Side-chain substitutions in a nanobody against a plant cupin domain

The target is an (S)-ureidoglycine aminohydrolase cupin domain-containing protein from Spermatophyta.

Target sequence: MNIVIEHNPSSIKLAELGVMSWPKWSCQPGKYALVFEERETCYLVKGKVKVYQKGSSEFVEFGAGDFVIIPKGLSCTWDVSLFIDKHYKFDPPTSL

Starting nanobody, numbered sequentially along the chain: QVQLVESGGGLVQPGGSLRLSCAASGFTFDEYDDLAMGWFRQAPGQGLEAVAAIAGYGGLKYYADSVKGRFTISRDNSKNTLYLQMNSLRAEDTAVYYCAANFDGRFPLPEDFDYWGQGTLVTVSS

A model of the two together, with the target as the first chain:
């Protein structure tokens, strides 16, 4: 499972990418089977989650202040322990 | 005047397939970046159960464990229509199926959704 996490990126980076204008997702605590049909880049304003790859007990954990890249085609379980508020974009530009 | 109208329900034998449609009016799918839509069901005497949801212009999908691998949610922006392809149907899939939407990115729970269709009945029986 190749989830990439950058902890606490600078506000300048977030502003240059336009992160706060990306589409929003929010959800309550719970366990959710999610399918990412495209690569997602996201930034968590609030939340805490453990992400389990299908069929594995191994997980990646991330939360508020994390900039996260989720690979295309990932089928996973999101074990959300704190309400998530995030901005996300599919196939976002890596250069400006 | 957001309206959601489901169709495609009916009687089918176990192991069969149905495709549900939800025609939307009063908005277009590509008009809102934060559009979330979903399918929910209610069997007699039961509460609403989330079946599947879609957001992120189709890039992010949720499925209930009970339907994963058998049901596929999709949407067609040109027809302003949400779909649920239901394969390998079982008796426990018998329910009224509802289409729902919101415009602020909340999903997949029933309480996350603001706009609801009237429902279409699916009966899986021999």
């Amino acid at each position: 499972m190749n989830i990439v996490i950058e902890h606490n990126p600078s506000s300048i980076k977030l502003a240059e990418l336009g992160v706060m204008s990306w589409p929003k997702w929010s959800c309550q605590p719970g366990k959710y089977a999610l399918v990412f049909e495209e690569r997602e880049t996201c930034y968590l304003v609030k939340g805490k989650v453990k992400v389990y790859q299908k069929g594995s007990s191994e997980f990646v954990e991330f939360g508020a202040g994390d900039f996260v890249i989720i690979p295309k085609g990932l089928s996973c379980t999101w074990d959300v322990s704190l309400f998530i508020d995030k901005h996300y974009k599919f196939d976002p530009p890596t250069s400006l | 005047q957001v309206q959601l109208v489901e169709s495609g329900g009916g009687l089918v034998q176990p192991g069969g397939s149905l495709r549900l449609s939800c025609a939307a009016s009063g908005f277009t799918f590509d008009e809102y970046d934060d559009l979330a839509m979903g399918w929910f069901r209610q069997a007699p005497g039961q509460g609403l159960e989330a079946v599947a949801a879609i957001a992120g212009y189709g890039g992010l999908k949720y499925y209930a464990d009970s339907v994963k691998g058998r049901f596929t949610i999709s949407r067609d922006n040109s027809k302003n229509t949400l779909y649920l392809q239901m394969n390998s149907l079982r008796a426990e899939d018998t329910a009224v199926y509802y289409c729902a939407a919101n415009f602020d990115g909340r999903f997949p729970l029933p309480e996350d959704f603001d706009y609801w269709g009237q429902g279409t009945l699916v009966t899986v029986s021999s």

Every structure and binding outcome described here is predicted by computation rather than measured.

The first mutant carries L60I in CDR2 and R106H in CDR3, a pair predicted to be harmful for binding. Ile60 keeps leucine's contacts with target Leu34 and Phe36 and adds Phe90, while His106 hydrogen bonds to target Ser26, which arginine only grazes. Elsewhere, however, binder Asp34 loses its salt bridge to target Lys24, and binder Gly56 and Gly105 lose their backbone hydrogen bonds to target Tyr88 and Ser26. These losses may outweigh the local gains. The starting design remains the template, the best design so far.

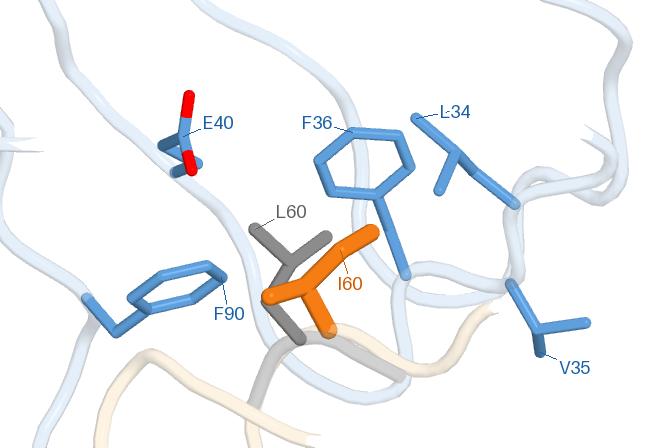
L60I, with the old side chain gray, the new one orange, and target residues including Leu34, Phe36 and Phe90 blue. Each close-up shows one of several predicted models, with close polar atoms joined by dashes; a bond that most other predictions lack is treated as absent in the text.

Next come D34S in CDR1 and L60M, and my read is a large gain in predicted affinity. Ser34 gives up the salt bridge to target Lys24 but still hydrogen bonds to its backbone. Met60 leaves target Leu34 and lies against Trp25, Phe36 and Phe90, aromatic rings that plausibly suit its flexible, sulfur-containing chain. Although binder Phe107 loses a backbone hydrogen bond to target Trp25, both substitutions enter the template.

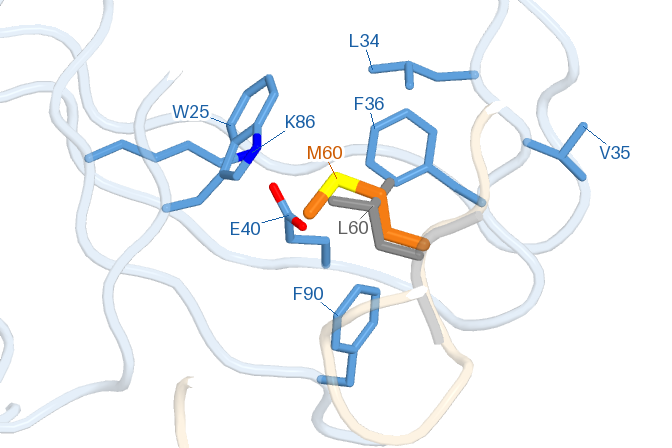
L60M among target Trp25, Leu34, Phe36 and Phe90.

If M60L is tested alone, it is expected to come out behind the template. Leucine returns to target Leu34 and Phe36 and lets go of Trp25 and Phe90. Because binder Ser34 stays, this mutant isolates a benefit of methionine, probably its longer reach toward those rings.

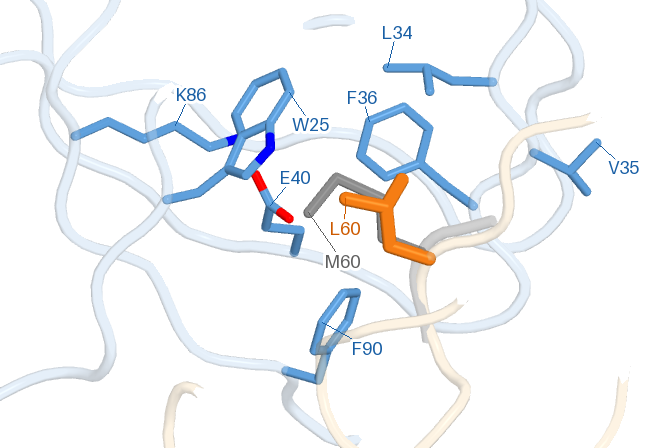
M60L beside target Trp25, Leu34, Phe36 and Phe90.

With S34D and M37L, the modelled complex is likely looser than the template's. Asp34 keeps the hydrogen bond to the target Lys24 backbone and touches Pro23, but the earlier salt bridge does not return. Binder position 37 has no steady target contact as either residue. An unpaired charge or altered packing within the nanobody could be responsible.

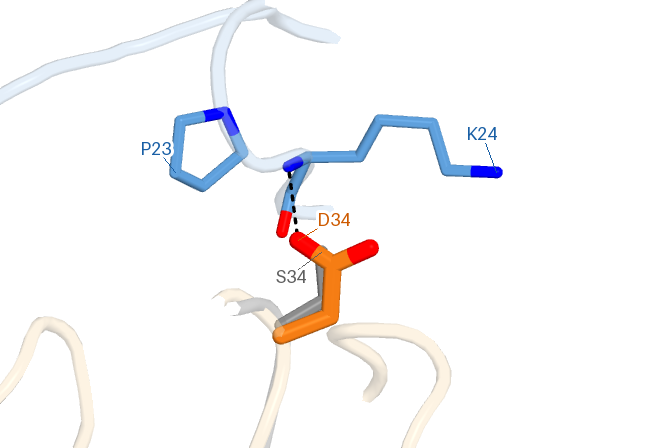
S34D near target Pro23 and Lys24.

The S34T mutant seems, by prediction, to bind far less strongly than the template. Ser34 hydrogen bonds to the backbone of target Lys24, whereas threonine yields no reliable binding arrangement, so there are no new contacts to inspect. Both have a hydroxyl, which suggests that threonine's extra methyl group is hard to accommodate.

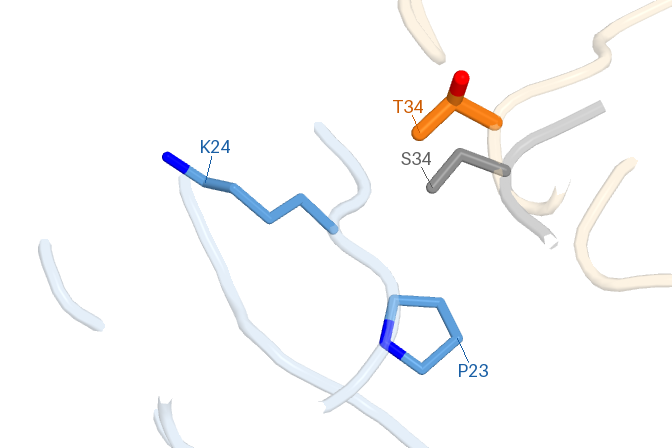
S34T with target Pro23 and Lys24.

For binding, L109F in CDR3 is predicted to be very harmful. Leu109 rests against target Gln28, and with phenylalanine the nanobody cannot be placed with confidence. Both side chains are hydrophobic, so the size and rigidity of the ring may be the difficulty.

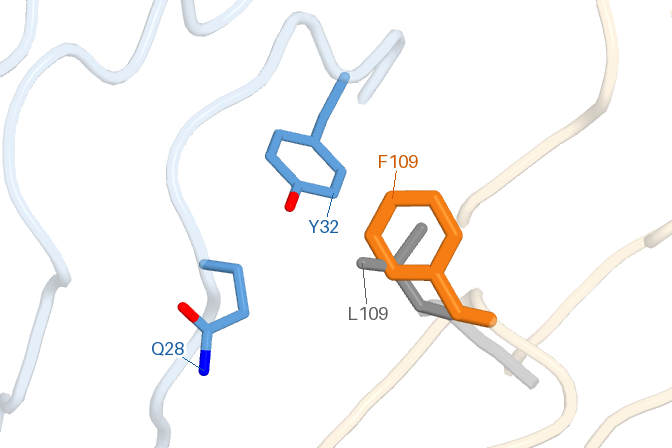
L109F beside target Gln28 and Tyr32.

My read on D33E with M60L is a large loss in predicted affinity. Leu60 again trades target Trp25 and Phe90 for Leu34. Glu33 touches target Pro23 as aspartate does, but neighbouring binder Ser34 loses its hydrogen bond to target Lys24. Since M60L alone costs less, the longer side chain at 33 probably adds harm, perhaps by shifting CDR1.

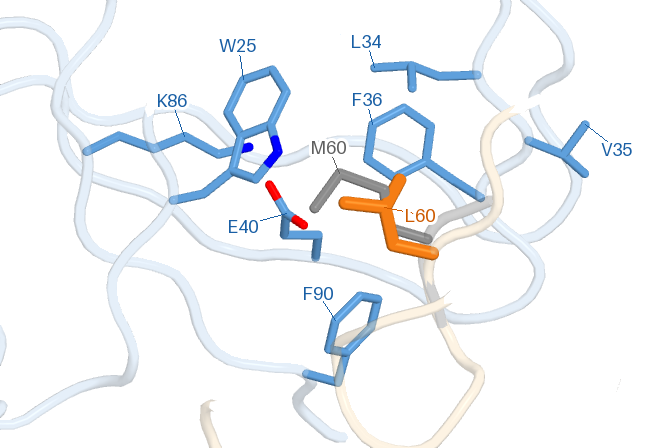
M60L with target Trp25, Leu34, Phe36 and Phe90.

If G58K in CDR2 is tested, it is expected to fall far behind the template. Gly58 only brushes target Glu37, and the lysine mutant has no dependable docked position. A nearby acid might seem to invite a positive charge, but the loop may need glycine's small size or its freedom to adopt unusual backbone angles.

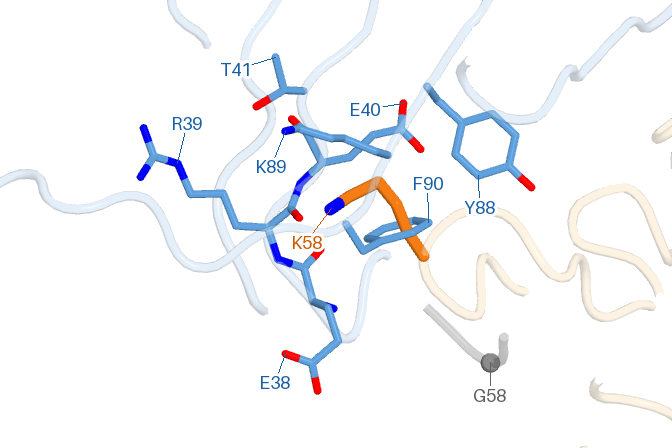
G58K laid onto the template's pose, near target Glu38, Glu40, Tyr88 and Phe90.

With D104E in CDR3, the modelled complex is likely tighter than the template's. The substitution keeps the negative charge and lengthens the side chain by a methylene group. Both residues make only glancing contact with target Lys24, so the contacts do not explain the gain. Glu104 joins Ser34 and Met60 in the template.

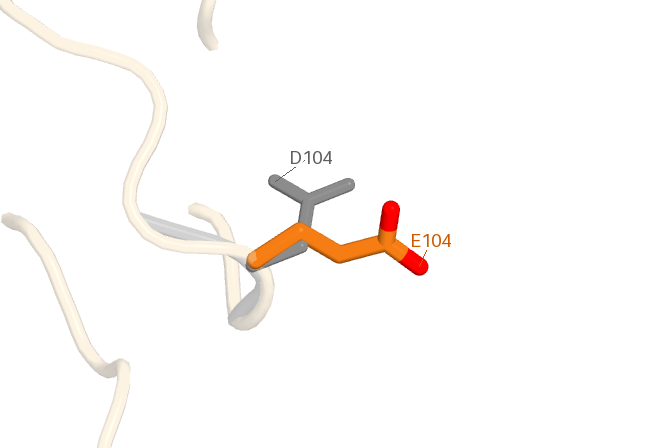
D104E, with no target residue close enough to be drawn.

The mutant with G59E and R106L is predicted to bind much less strongly than this template. Gly59 forms a backbone-to-backbone hydrogen bond with target Glu37, and Arg106 scarcely meets target Ser26. No trustworthy complex emerges for the mutant. Glu59 might be repelled by target Glu37 and Glu38, but its effect cannot be separated from that of Leu106.

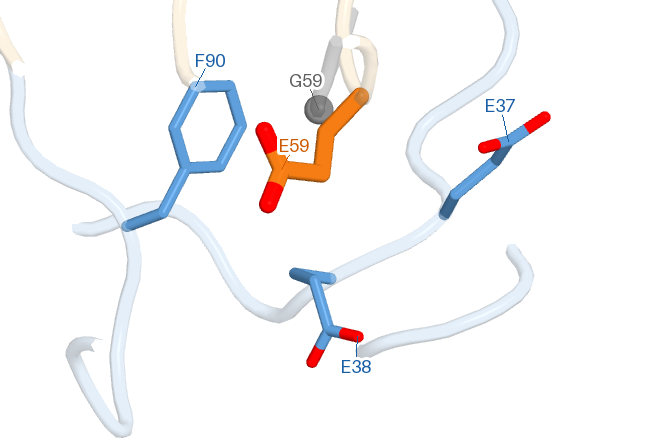
G59E near target Glu37, Glu38 and Phe90.

Together, Y57G and E104D are computed to be very harmful for binding. Binder position 57 has no steady target contact before or after, and position 104 still only grazes target Lys24, so the contacts offer no explanation. Returning to Asp104 undoes the earlier gain, and the larger loss here hints that Tyr57 also matters, perhaps by supporting the shape of CDR2.

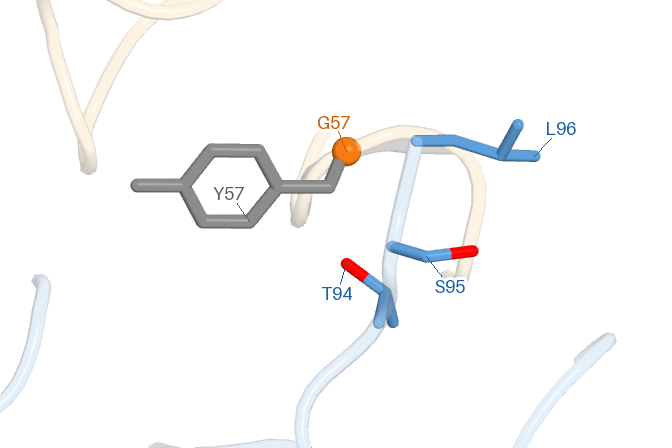
Y57G with target Thr94, Ser95 and Leu96.

For S34G with G59S, my read is a steep drop in predicted affinity. In the template, Ser34 and Gly59 hydrogen bond to the target backbone at Lys24 and Glu37, while the mutant's placement is uncertain. Losing the hydroxyl at 34 is a plausible cause, although the new side chain at 59 may contribute.

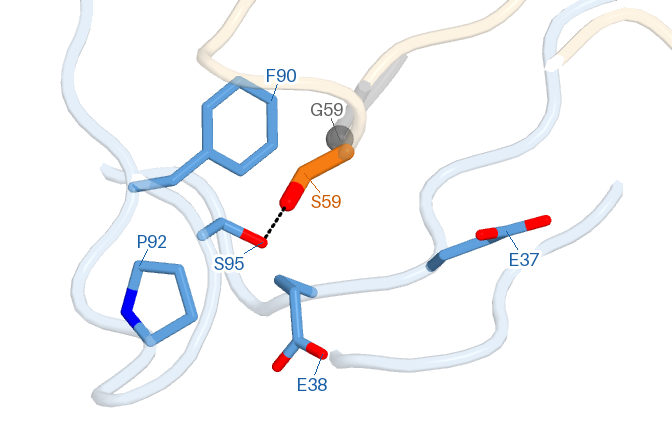
G59S beside target Glu37, Glu38 and Phe90.

A mutant bearing D33Q and F107V is expected to finish well behind the template. Asp33 sits against target Pro23, while Phe107 leans on target Trp25 and pairs its backbone with Ser26. No convincing arrangement is found after the change. Valine may be too short to replace the ring against tryptophan, but the lost charge at 33 could also count.

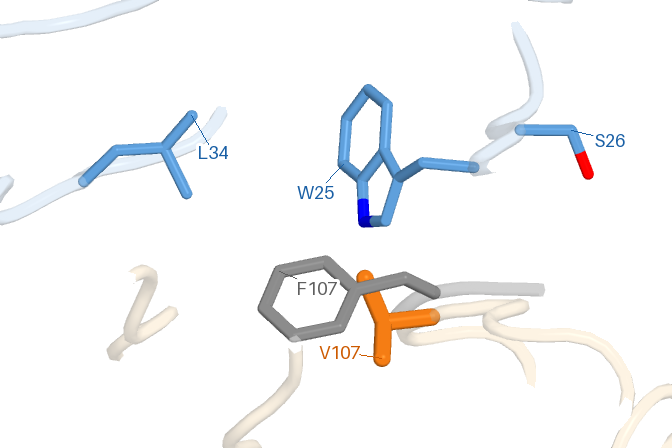
F107V near target Trp25, Ser26 and Leu34.

With M60I and R106T, the complex is predicted to be much looser than the template's, and its geometry is unresolved. Met60 engages target Trp25, Phe36 and Phe90, which shorter, branched isoleucine may fit less well. Arg106 hardly touches target Ser26, but a role in shaping CDR3 cannot be excluded.

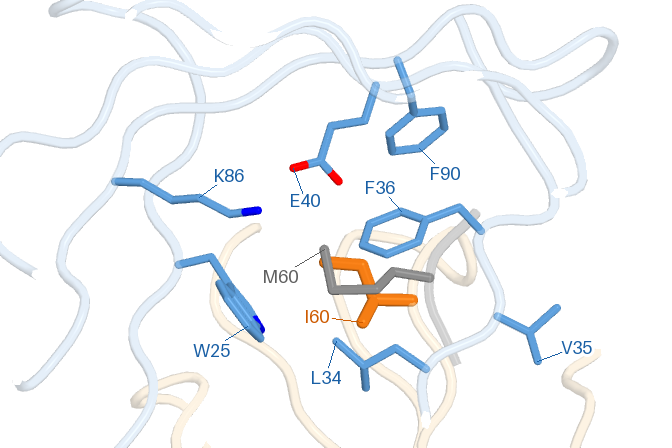
M60I among target Trp25, Phe36 and Phe90.

The G58R mutant seems, in the prediction, to bind far more weakly than the template. Glycine's light contact with target Glu37 gives way to a complex that cannot be modelled reliably. Arginine thus behaves like lysine, consistent with a position that tolerates long, positive side chains poorly.

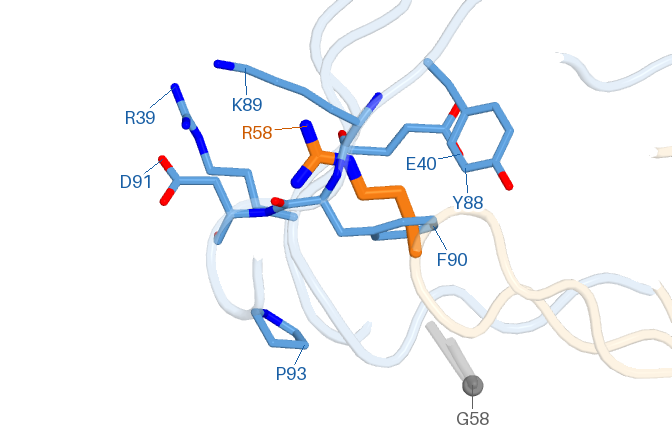
G58R laid onto the template's pose, near target Arg39, Glu40, Tyr88 and Phe90.

For binding, G59S with M60V is predicted to be harmful. Ser59 keeps the backbone hydrogen bond to target Glu37 and adds contact with Glu38 and Phe90, but Val60 retains only Phe36 of methionine's aromatic partners. Target Tyr88 now hydrogen bonds to the backbone of binder Asp33 instead of Gly56, and binder Asp112 gains a hydrogen bond to target Gln28. The additions may fail to repay the packing lost at 60.

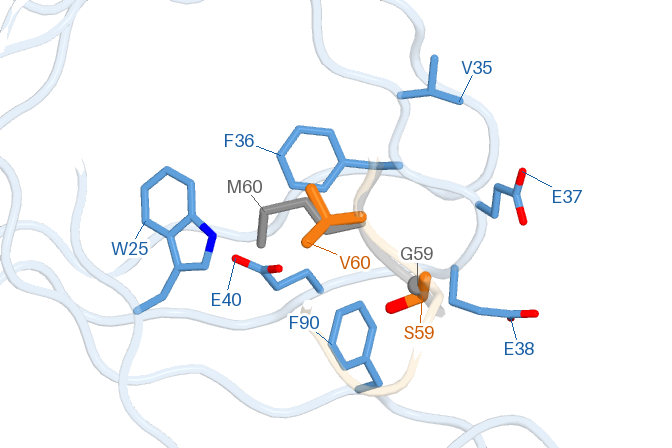
G59S and M60V with target Trp25, Phe36, Glu37, Glu38 and Phe90.

My read on Y57R with R106G is a large loss in computed affinity. Tyr57 has no steady target partner and Arg106 only skims target Ser26, yet the mutant finds no credible binding position. Direct contacts do not account for this, and either substitution might disturb its own loop.

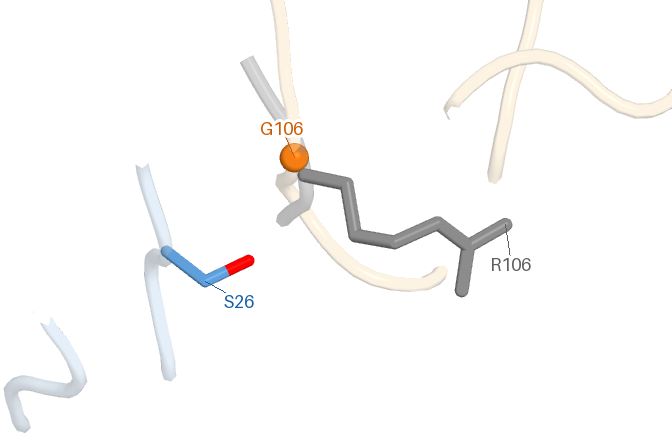
R106G beside target Ser26.

The best design overall carries D34S, L60M and D104E. Its interface is modelled with confidence, and it is predicted to bind far better than the starting nanobody.

Final sequence: QVQLVESGGGLVQPGGSLRLSCAASGFTFDEYDSLAMGWFRQAPGQGLEAVAAIAGYGGMKYYADSVKGRFTISRDNSKNTLYLQMNSLRAEDTAVYYCAANFEGRFPLPEDFDYWGQGTLVTVSS

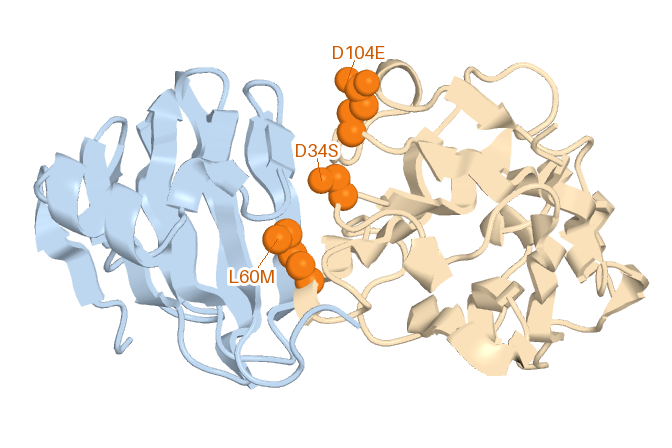
The final complex, with the target pale blue, the binder pale orange, and the side chains changed by D34S, L60M and D104E as orange spheres.

The predictions favor a binder that pairs with the target's backbone. Binder Gly59, Lys61 and Tyr63 do so at target Glu37, Val35 and Ala33, and binder Gly105 and Phe107 at target Ser26. Binder Lys61 also forms a salt bridge with target Glu37, and the backbone of binder Gly56 hydrogen bonds to target Tyr88.

Among side chains, they favor a long, flexible, hydrophobic methionine at binder position 60, reaching target Trp25, Phe36 and Phe90, and a small hydroxyl-bearing serine at 34 for the target Lys24 backbone. Aspartate appears to suit position 33, against target Pro23, while glutamate is preferred at 104 for reasons the contacts leave open. In CDR3, aromatic Phe107 meets target Trp25, and aliphatic Pro108 and Leu109 cover target Tyr32, with the leucine also reaching Gln28.

In the binder, the predictions argue against threonine at 34, long positive side chains at 58, shorter branched ones at 60 and phenylalanine at 109. They also suggest keeping Tyr57, Gly59, Arg106 and Phe107, though less firmly, because the evidence for each comes only from paired substitutions.